Researcher: The target is a RidA family protein from Anaerotruncus, possibly one domain of it: MEKIATNNAPAAVGPYCQAIKSNGFIFVSGQLPIDTGSGKLLEGSIADQTDCIMNNISEILREAGSGLHKIVKTTILAKDLTKFQEINEAYGRFFKGTPPARACCQVAELPKNAELEIEVICEA

The starting nanobody is: DVQLVESGGGLVQAGGSLRVSCAASGRTDRIYITGWFRQAPGKEREFVAAIIKKDGITYYADSVKGRFTISRDSAKNTVYLQMNSLKPEDTAVYYCAAVRIYIEEEDFRPGEFDYWGQGTQVTVSS

Modeller: All structures and outcomes here are computed predictions, not assay measurements.

Researcher: Numbering sequentially along each chain, the first trial is I52S in the binder's CDR2. Ile52 only grazes the target's Arg62. What happens?

Modeller: Predicted binding is much weaker, so the start remains the running best. The variant cannot be placed reliably on the target. So slight a contact hardly explains this; isoleucine may instead support the loop's shape.

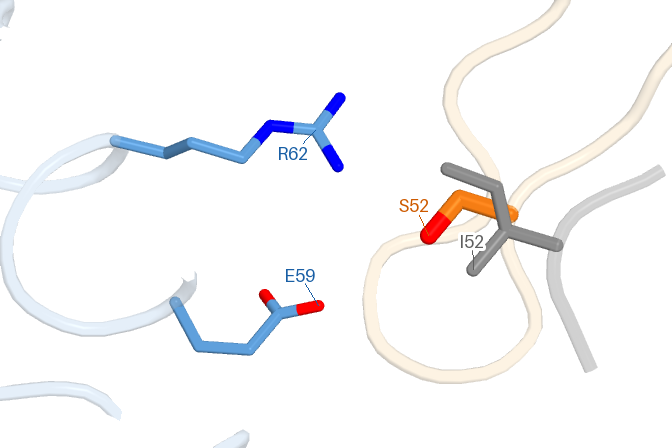
I52S near the target's Glu59 and Arg62, with the old side chain gray, the new one orange and target residues blue. Each close-up shows one of several predicted models, with close polar atoms joined by dashes; the text counts only contacts that most of the models share.

Researcher: What about R30Y/Y32H/E112W? In CDR1, Arg30 touches the target's Leu42, bonds to the Glu43 backbone and forms a salt bridge with Asp48. Tyr32 meets target Asn55 and hydrogen-bonds to Glu59, while CDR3's Glu112 pairs with target Lys96.

Modeller: It scores far below the start and is dropped. No dependable binding arrangement emerges. Disturbing several polar contacts together may be too much, but no single replacement can be blamed.

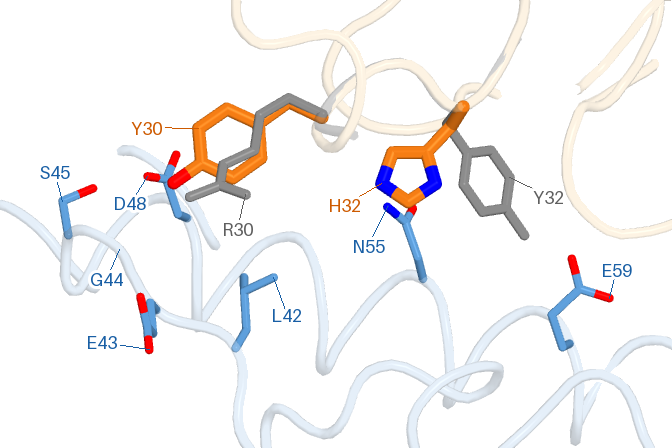
R30Y/Y32H laid onto the earlier pose, near target Leu42, Glu43, Asp48, Asn55 and Glu59.

Researcher: Next is D55H in CDR2. Asp55 forms a salt bridge with the target's Arg62 but lies near its similarly charged Glu59.

Modeller: This comes out ahead in the prediction and becomes the running best. His55 hydrogen-bonds to both residues and rests against Arg62, which the binder's Tyr102 stops touching. Histidine can donate and accept hydrogen bonds, so it probably suits this mixed-charge spot without repelling Glu59.

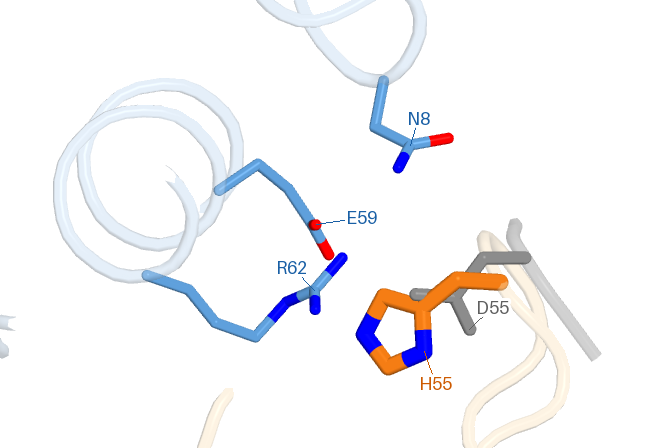
D55H with target Asn8, Glu59 and Arg62.

Researcher: And I57F/E104I/R109P? CDR2's Ile57 brushes target Arg62. In CDR3, Glu104 skims target Leu68 and His69, and Arg109 has no lasting contact.

Modeller: The variant underperforms badly in silico and is discarded. Its placement is uncertain, and the faint original contacts don't explain the loss. Proline might distort CDR3, though it isn't tested alone.

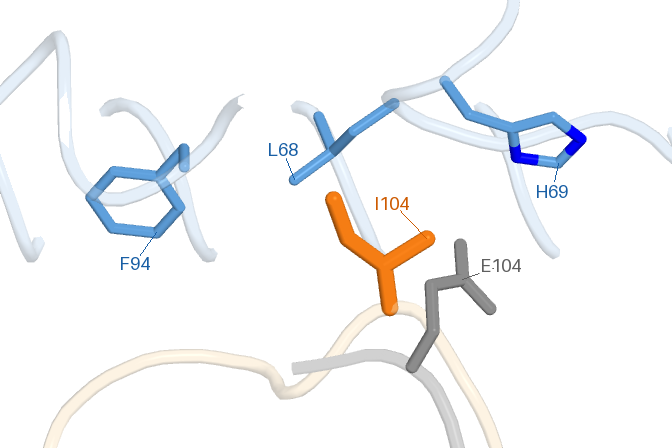
E104I near target Leu68, His69 and Phe94.

Researcher: How does I101T/E112R fare? CDR3's Ile101 nestles against the target's Asp51, Arg93 and Phe94, and Glu112 pairs with its Lys96.

Modeller: It is expected to reduce affinity sharply, so the D55H design stays. Thr101 keeps only Phe94, and Arg112 merely grazes Arg93. The binder's Asp107 picks up the Lys96 salt bridge, but its Asp114 loses one with Arg93. Poorer packing and added positive charge beside a basic patch may both hurt.

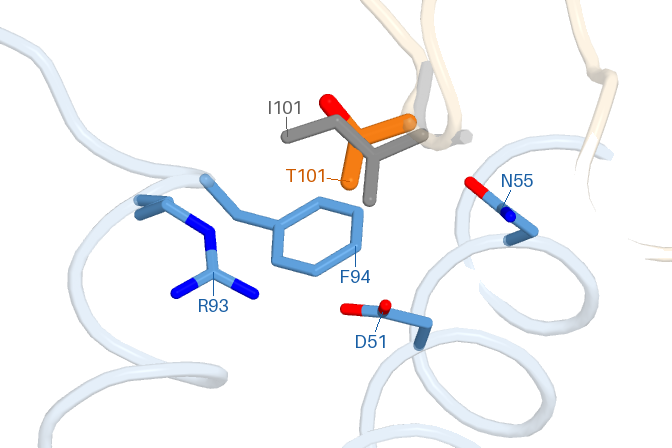
I101T with target Asp51, Asn55, Arg93 and Phe94.

Researcher: Then comes K54N/E104Y/E112T. CDR2's Lys54 touches target Asn8 and Glu59 and bonds to the Asn8 backbone. Glu104 skims Leu68 and His69, and Glu112 pairs with Lys96.

Modeller: Predicted binding is weaker, and the running best stands. Asn54 trades those contacts for a hydrogen bond to target Thr36. Tyr104 leans on His69 and bonds to its backbone, while Thr112 leaves Lys96 to the binder's Asp107. Asparagine may be too short for Asn8, but the effects are entangled.

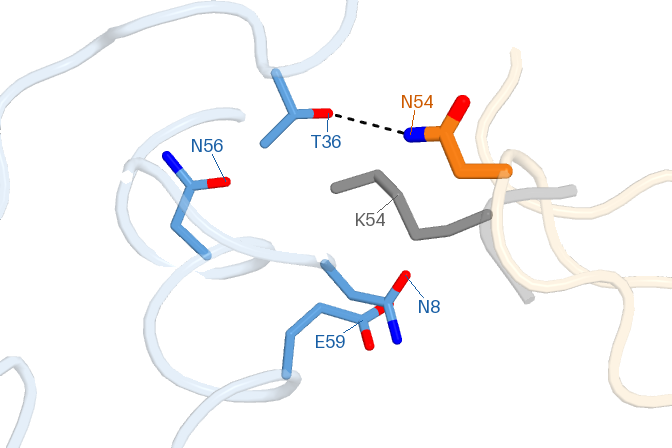
K54N with target Asn8, Thr36, Asn56 and Glu59.

Researcher: What of Y102T/D107E/E112D, all in CDR3? Tyr102 lies against target Ser58 and Leu68, its backbone bonded to Asn55. Asp107 touches target Lys96, and Glu112 pairs with it.

Modeller: It scores below the running best and isn't kept. Thr102 retains the backbone bond and Ser58 but exchanges Leu68 for Phe94. Glu107 hardly reaches Lys96, while Asp112 preserves the salt bridge. Losing the aromatic ring's broad surface is one plausible cost.

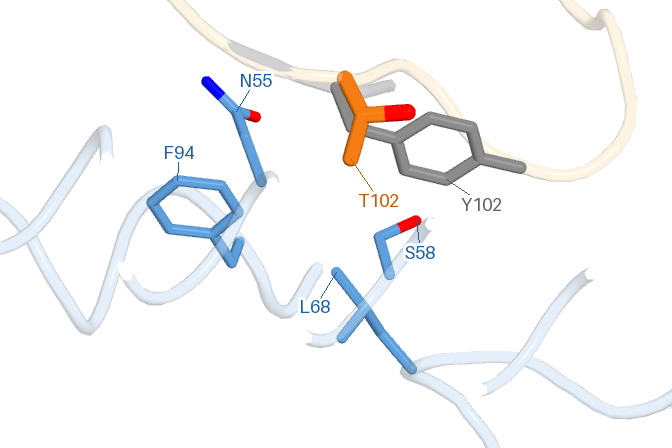
Y102T with target Asn55, Ser58, Leu68 and Phe94.

Researcher: Now R30L/I57L/D107R. Arg30 pairs with the target's Asp48, Ile57 brushes its Arg62, and Asp107 touches its Lys96.

Modeller: The combination outperforms the running best in silico and takes its place. Leu30 rests against Asp48, Leu57 against Arg62 and Arg107 against Lys96. The binder's Arg27 gains a bond to the target's Glu43 backbone, while Tyr102 loses Leu68 and Glu112 its salt bridge. Added packing and the Arg27 bond may outweigh the losses, though no replacement can take sole credit.

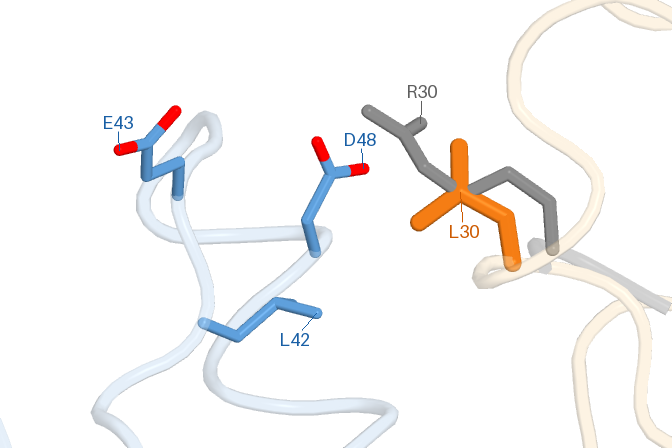
R30L with target Leu42, Glu43 and Asp48.

Researcher: What does K54Q/L57G do? Lys54 touches target Asn8 and Glu59 and bonds to Thr36 and the Asn8 backbone. Leu57 rests against Arg62.

Modeller: It is expected to enhance affinity, and is carried forward. Gln54 keeps the Asn8 backbone bond and Glu59 contact and hydrogen-bonds to target Asn56. Gly57 leaves the interface, but the binder's His55 now also presses against Asn8 and Glu59, and Arg27 pairs with Asp48. Glutamine's amide may suit these polar neighbours, or glycine may let CDR2 settle closer.

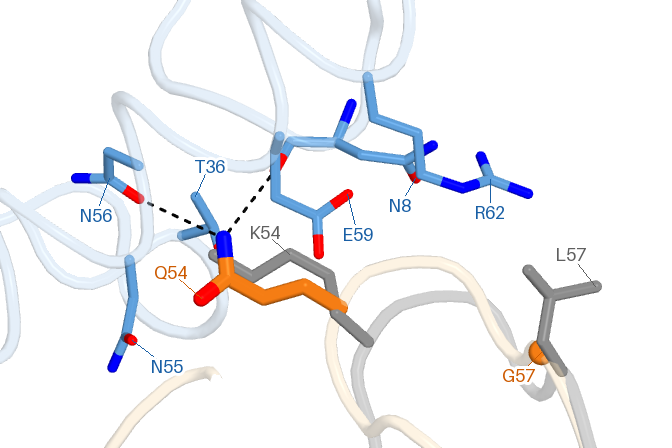
K54Q/L57G with target Asn8, Thr36, Asn56, Glu59 and Arg62.

Researcher: Consider R27V/H55N/R100K. CDR1's Arg27 holds the target's Glu43 backbone and Asp48, and His55 spans its Asn8, Glu59 and Arg62. CDR3's Arg100, though near the target's positive Arg93, pairs with Asp48 and Asp51 and bonds through its backbone to Asn55.

Modeller: This falls far behind in the prediction and is set aside. Val27 loses contact, Asn55 on the binder gives up Arg62, and Lys100 gives up Asp51. Arginine's broad charged head probably spans neighbouring carboxylates better than lysine, but any of these losses could matter.

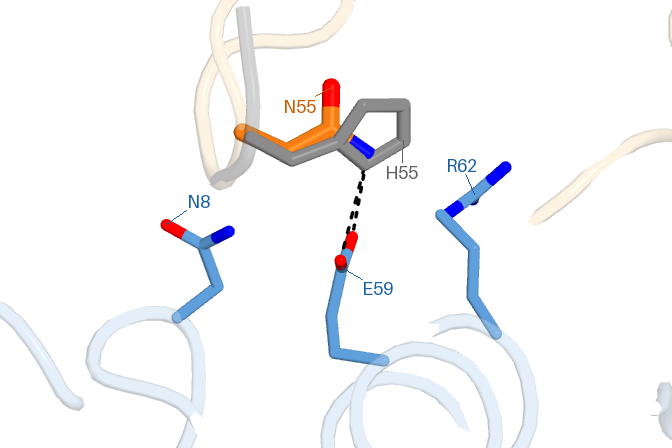
H55N with target Asn8, Glu59 and Arg62.

Researcher: And Y32A/R107T? Tyr32 lies against target Asn55 and Glu59, hydrogen-bonding to Ser58 and Glu59. Arg107 touches target Lys96.

Modeller: Predicted binding is weaker, so neither is retained. Ala32 only brushes Asn55, Thr107 disengages, and the binder's His55 loses its bond to Arg62. Removing tyrosine's ring and hydroxyl likely leaves this polar helix face poorly covered.

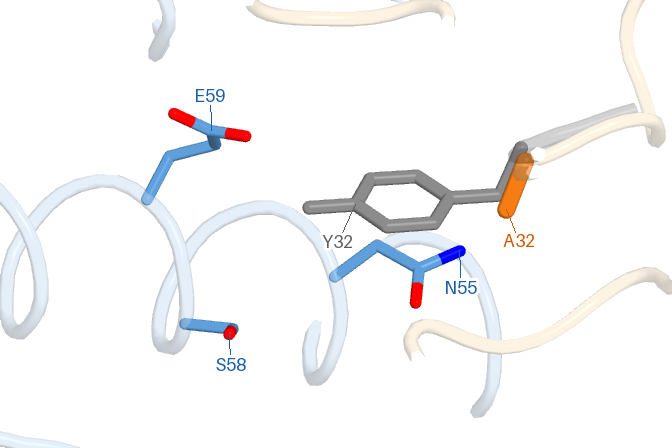
Y32A with target Asn55, Ser58 and Glu59.

Researcher: Next is I101V/D114E. Ile101 fits against target Asp51, Arg93 and Phe94, and CDR3's Asp114 forms a salt bridge with Arg93.

Modeller: Conservative as it looks, it scores far below the running best and is dropped. Neither new residue holds Arg93. The binder's Arg100 also loses Asp51, and Tyr32 its Ser58 bond. Side-chain length seems important here, as each replacement differs by just one carbon.

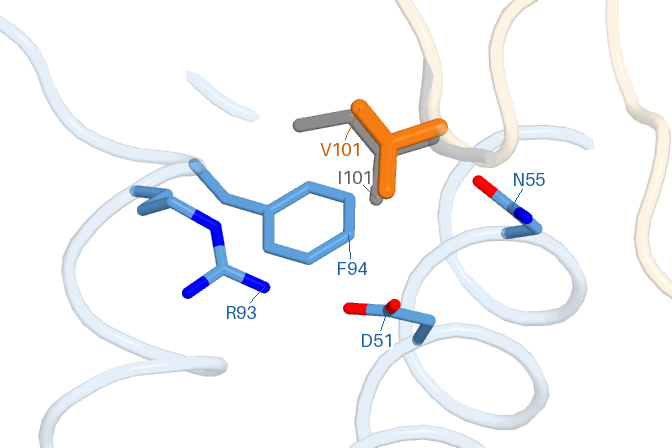
I101V with target Asp51, Asn55, Arg93 and Phe94.

Researcher: How about Y32V/R100W/E112D? Tyr32 engages the target's Asn55, Ser58 and Glu59, and Arg100 its Asp48, Asp51 and Asn55. Glu112 now just grazes Arg93.

Modeller: A large drop in affinity is predicted, leaving the running best unchanged. No trustworthy complex emerges. Valine and tryptophan probably cannot replace the hydroxyl and positive charge that suit this acidic surface.

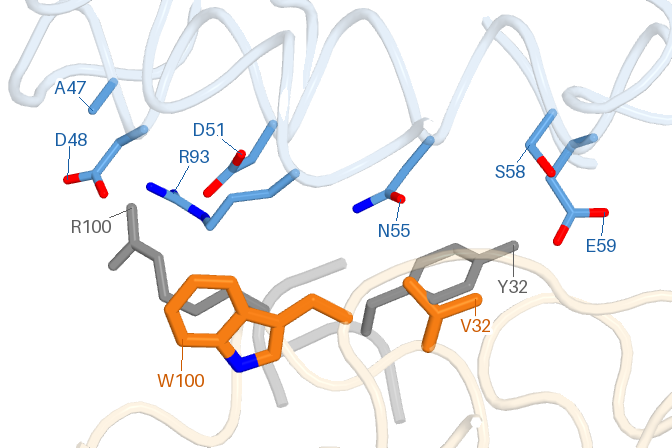
R100W/Y32V with target Asp48, Asp51, Asn55, Ser58, Glu59 and Arg93.

Researcher: What happens with D29E/R107E? CDR1's Asp29 lightly touches target Asp35, Leu42 and Glu43, and Arg107 lies against Lys96.

Modeller: It comes out ahead in the prediction and is the new running best. Glu29 settles against Leu42, which the binder's Leu30 releases, and Glu107 makes no persistent contact. Longer reach at 29 or removing a positive charge near Lys96 could help; the pair doesn't separate them.

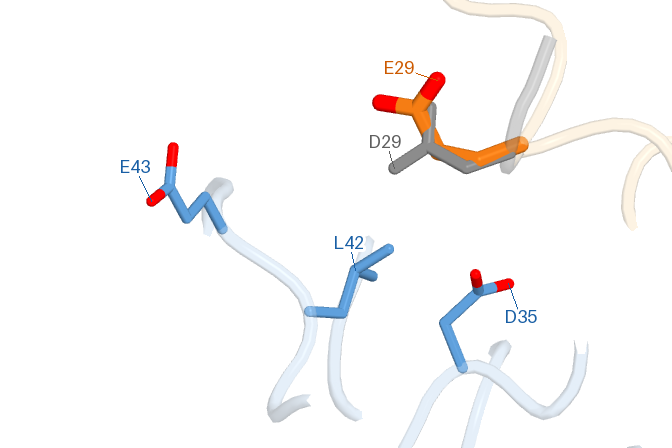
D29E with target Asp35, Leu42 and Glu43.

Researcher: And I101N alone, where isoleucine meets the target's Asp51, Arg93 and Phe94?

Modeller: It underperforms in silico, so isoleucine stays. Asn101 touches only Phe94, while the binder's Tyr32 and Glu104 lose bonds to target Ser58 and His69. This isolates position 101, which apparently needs nonpolar bulk against the phenyl ring and the carbon portions of the charged side chains.

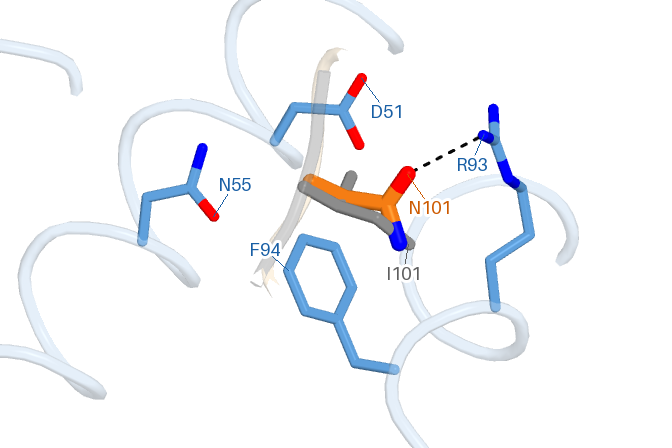
I101N with target Asp51, Asn55, Arg93 and Phe94.

Researcher: Then there is Q54S/V99A/I101V. Gln54 bonds to target Asn8 and Asn56 and touches Glu59. CDR3's Val99 brushes Arg93, and Ile101 meets Asp51, Arg93 and Phe94.

Modeller: Predicted binding is far weaker, and none is kept. Ser54 bonds to Glu59 instead, while the binder's His55 loses that partner. Ala99 and Val101 both miss Arg93. The smaller side chains probably loosen both loops' fit.

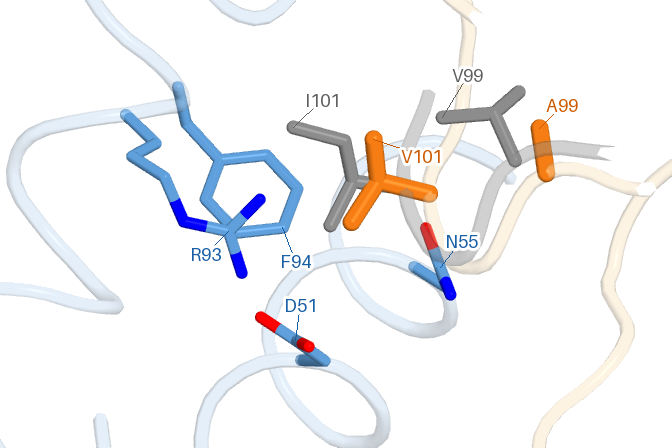
I101V/V99A with target Asp51, Asn55, Arg93 and Phe94.

Researcher: What about Q54R/H55G/E112D? Gln54 contacts target Asn8, Asn56 and Glu59, His55 spans Asn8, Glu59 and Arg62, and Glu112 again pairs with Lys96.

Modeller: The running best stays, as this scores far below it. Arg54 keeps glutamine's partners and Asp112 keeps Lys96, but Gly55 only skims Asn8, and Tyr32 loses its Ser58 bond. The missing histidine is the likeliest cause, consistent with its earlier benefit alone.

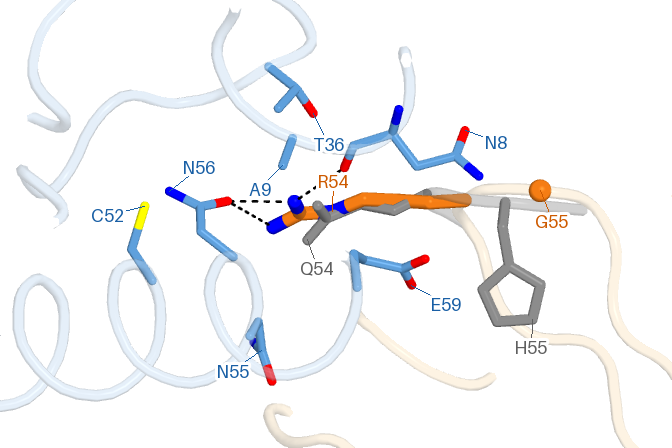
Q54R/H55G with target Asn8, Thr36, Asn55, Asn56 and Glu59.

Researcher: And E107P, where the binder's glutamate has no regular partner on the target?

Modeller: It is expected to reduce affinity, so glutamate remains. Pro107 makes no lasting contact either, and the binder's Glu104 gains packing against His69. Contacts don't explain the loss; backbone strain or the missing negative charge might.

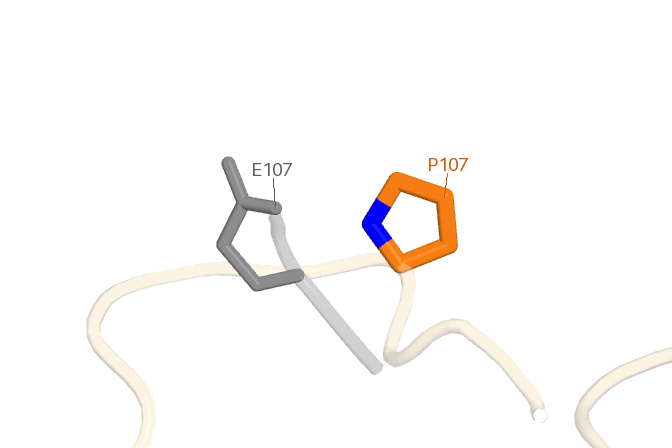
E107P with the old binder laid onto the new pose, and no target residue close enough to draw.

Researcher: Which design is best overall?

Modeller: The one carrying D29E/R30L/K54Q/D55H/I57G/D107E. It scores far above the start, with a confidently predicted interface: DVQLVESGGGLVQAGGSLRVSCAASGRTELIYITGWFRQAPGKEREFVAAIIKQHGGTYYADSVKGRFTISRDSAKNTVYLQMNSLKPEDTAVYYCAAVRIYIEEEEFRPGEFDYWGQGTQVTVSS

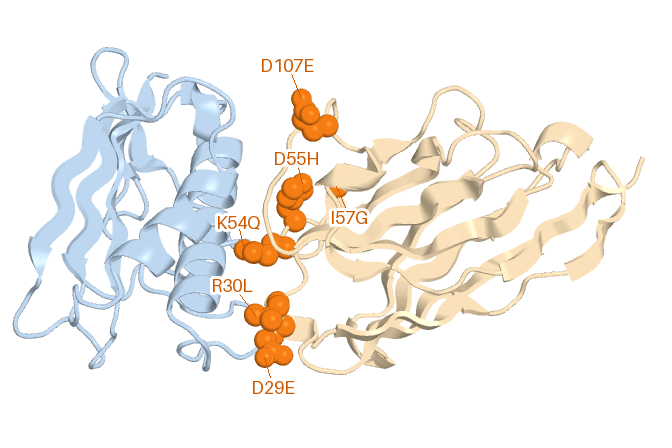
The final complex, target pale blue and binder pale orange, with side chains that differ from the start as orange spheres.

Researcher: What does this target want from a binder?

Modeller: The predictions favor arginines at binder positions 27 and 100 facing the target's acidic Asp48 and Asp51, and acids at 112 and 114 facing its Lys96 and Arg93. Between these patches, they favor isoleucine at 101 against Asp51, Arg93 and Phe94. Tyrosines at 32 and 102 cover the helix around target Asn55 and Ser58. In CDR2, glutamine at 54 bonds to target Asn8 and Asn56, and histidine at 55 links Glu59 and Arg62.

Single replacements give the clearest support, for the binder's His55 and Ile101, and for Ile52 and Glu107 despite their scant contact. The other preferences are inferred from combinations and contacts. The predictions argue against a smaller or polar residue at 101, aspartate at 55, serine at 52 and proline at 107, and more tentatively against removing Tyr32's ring, replacing Arg100 or lengthening Asp114.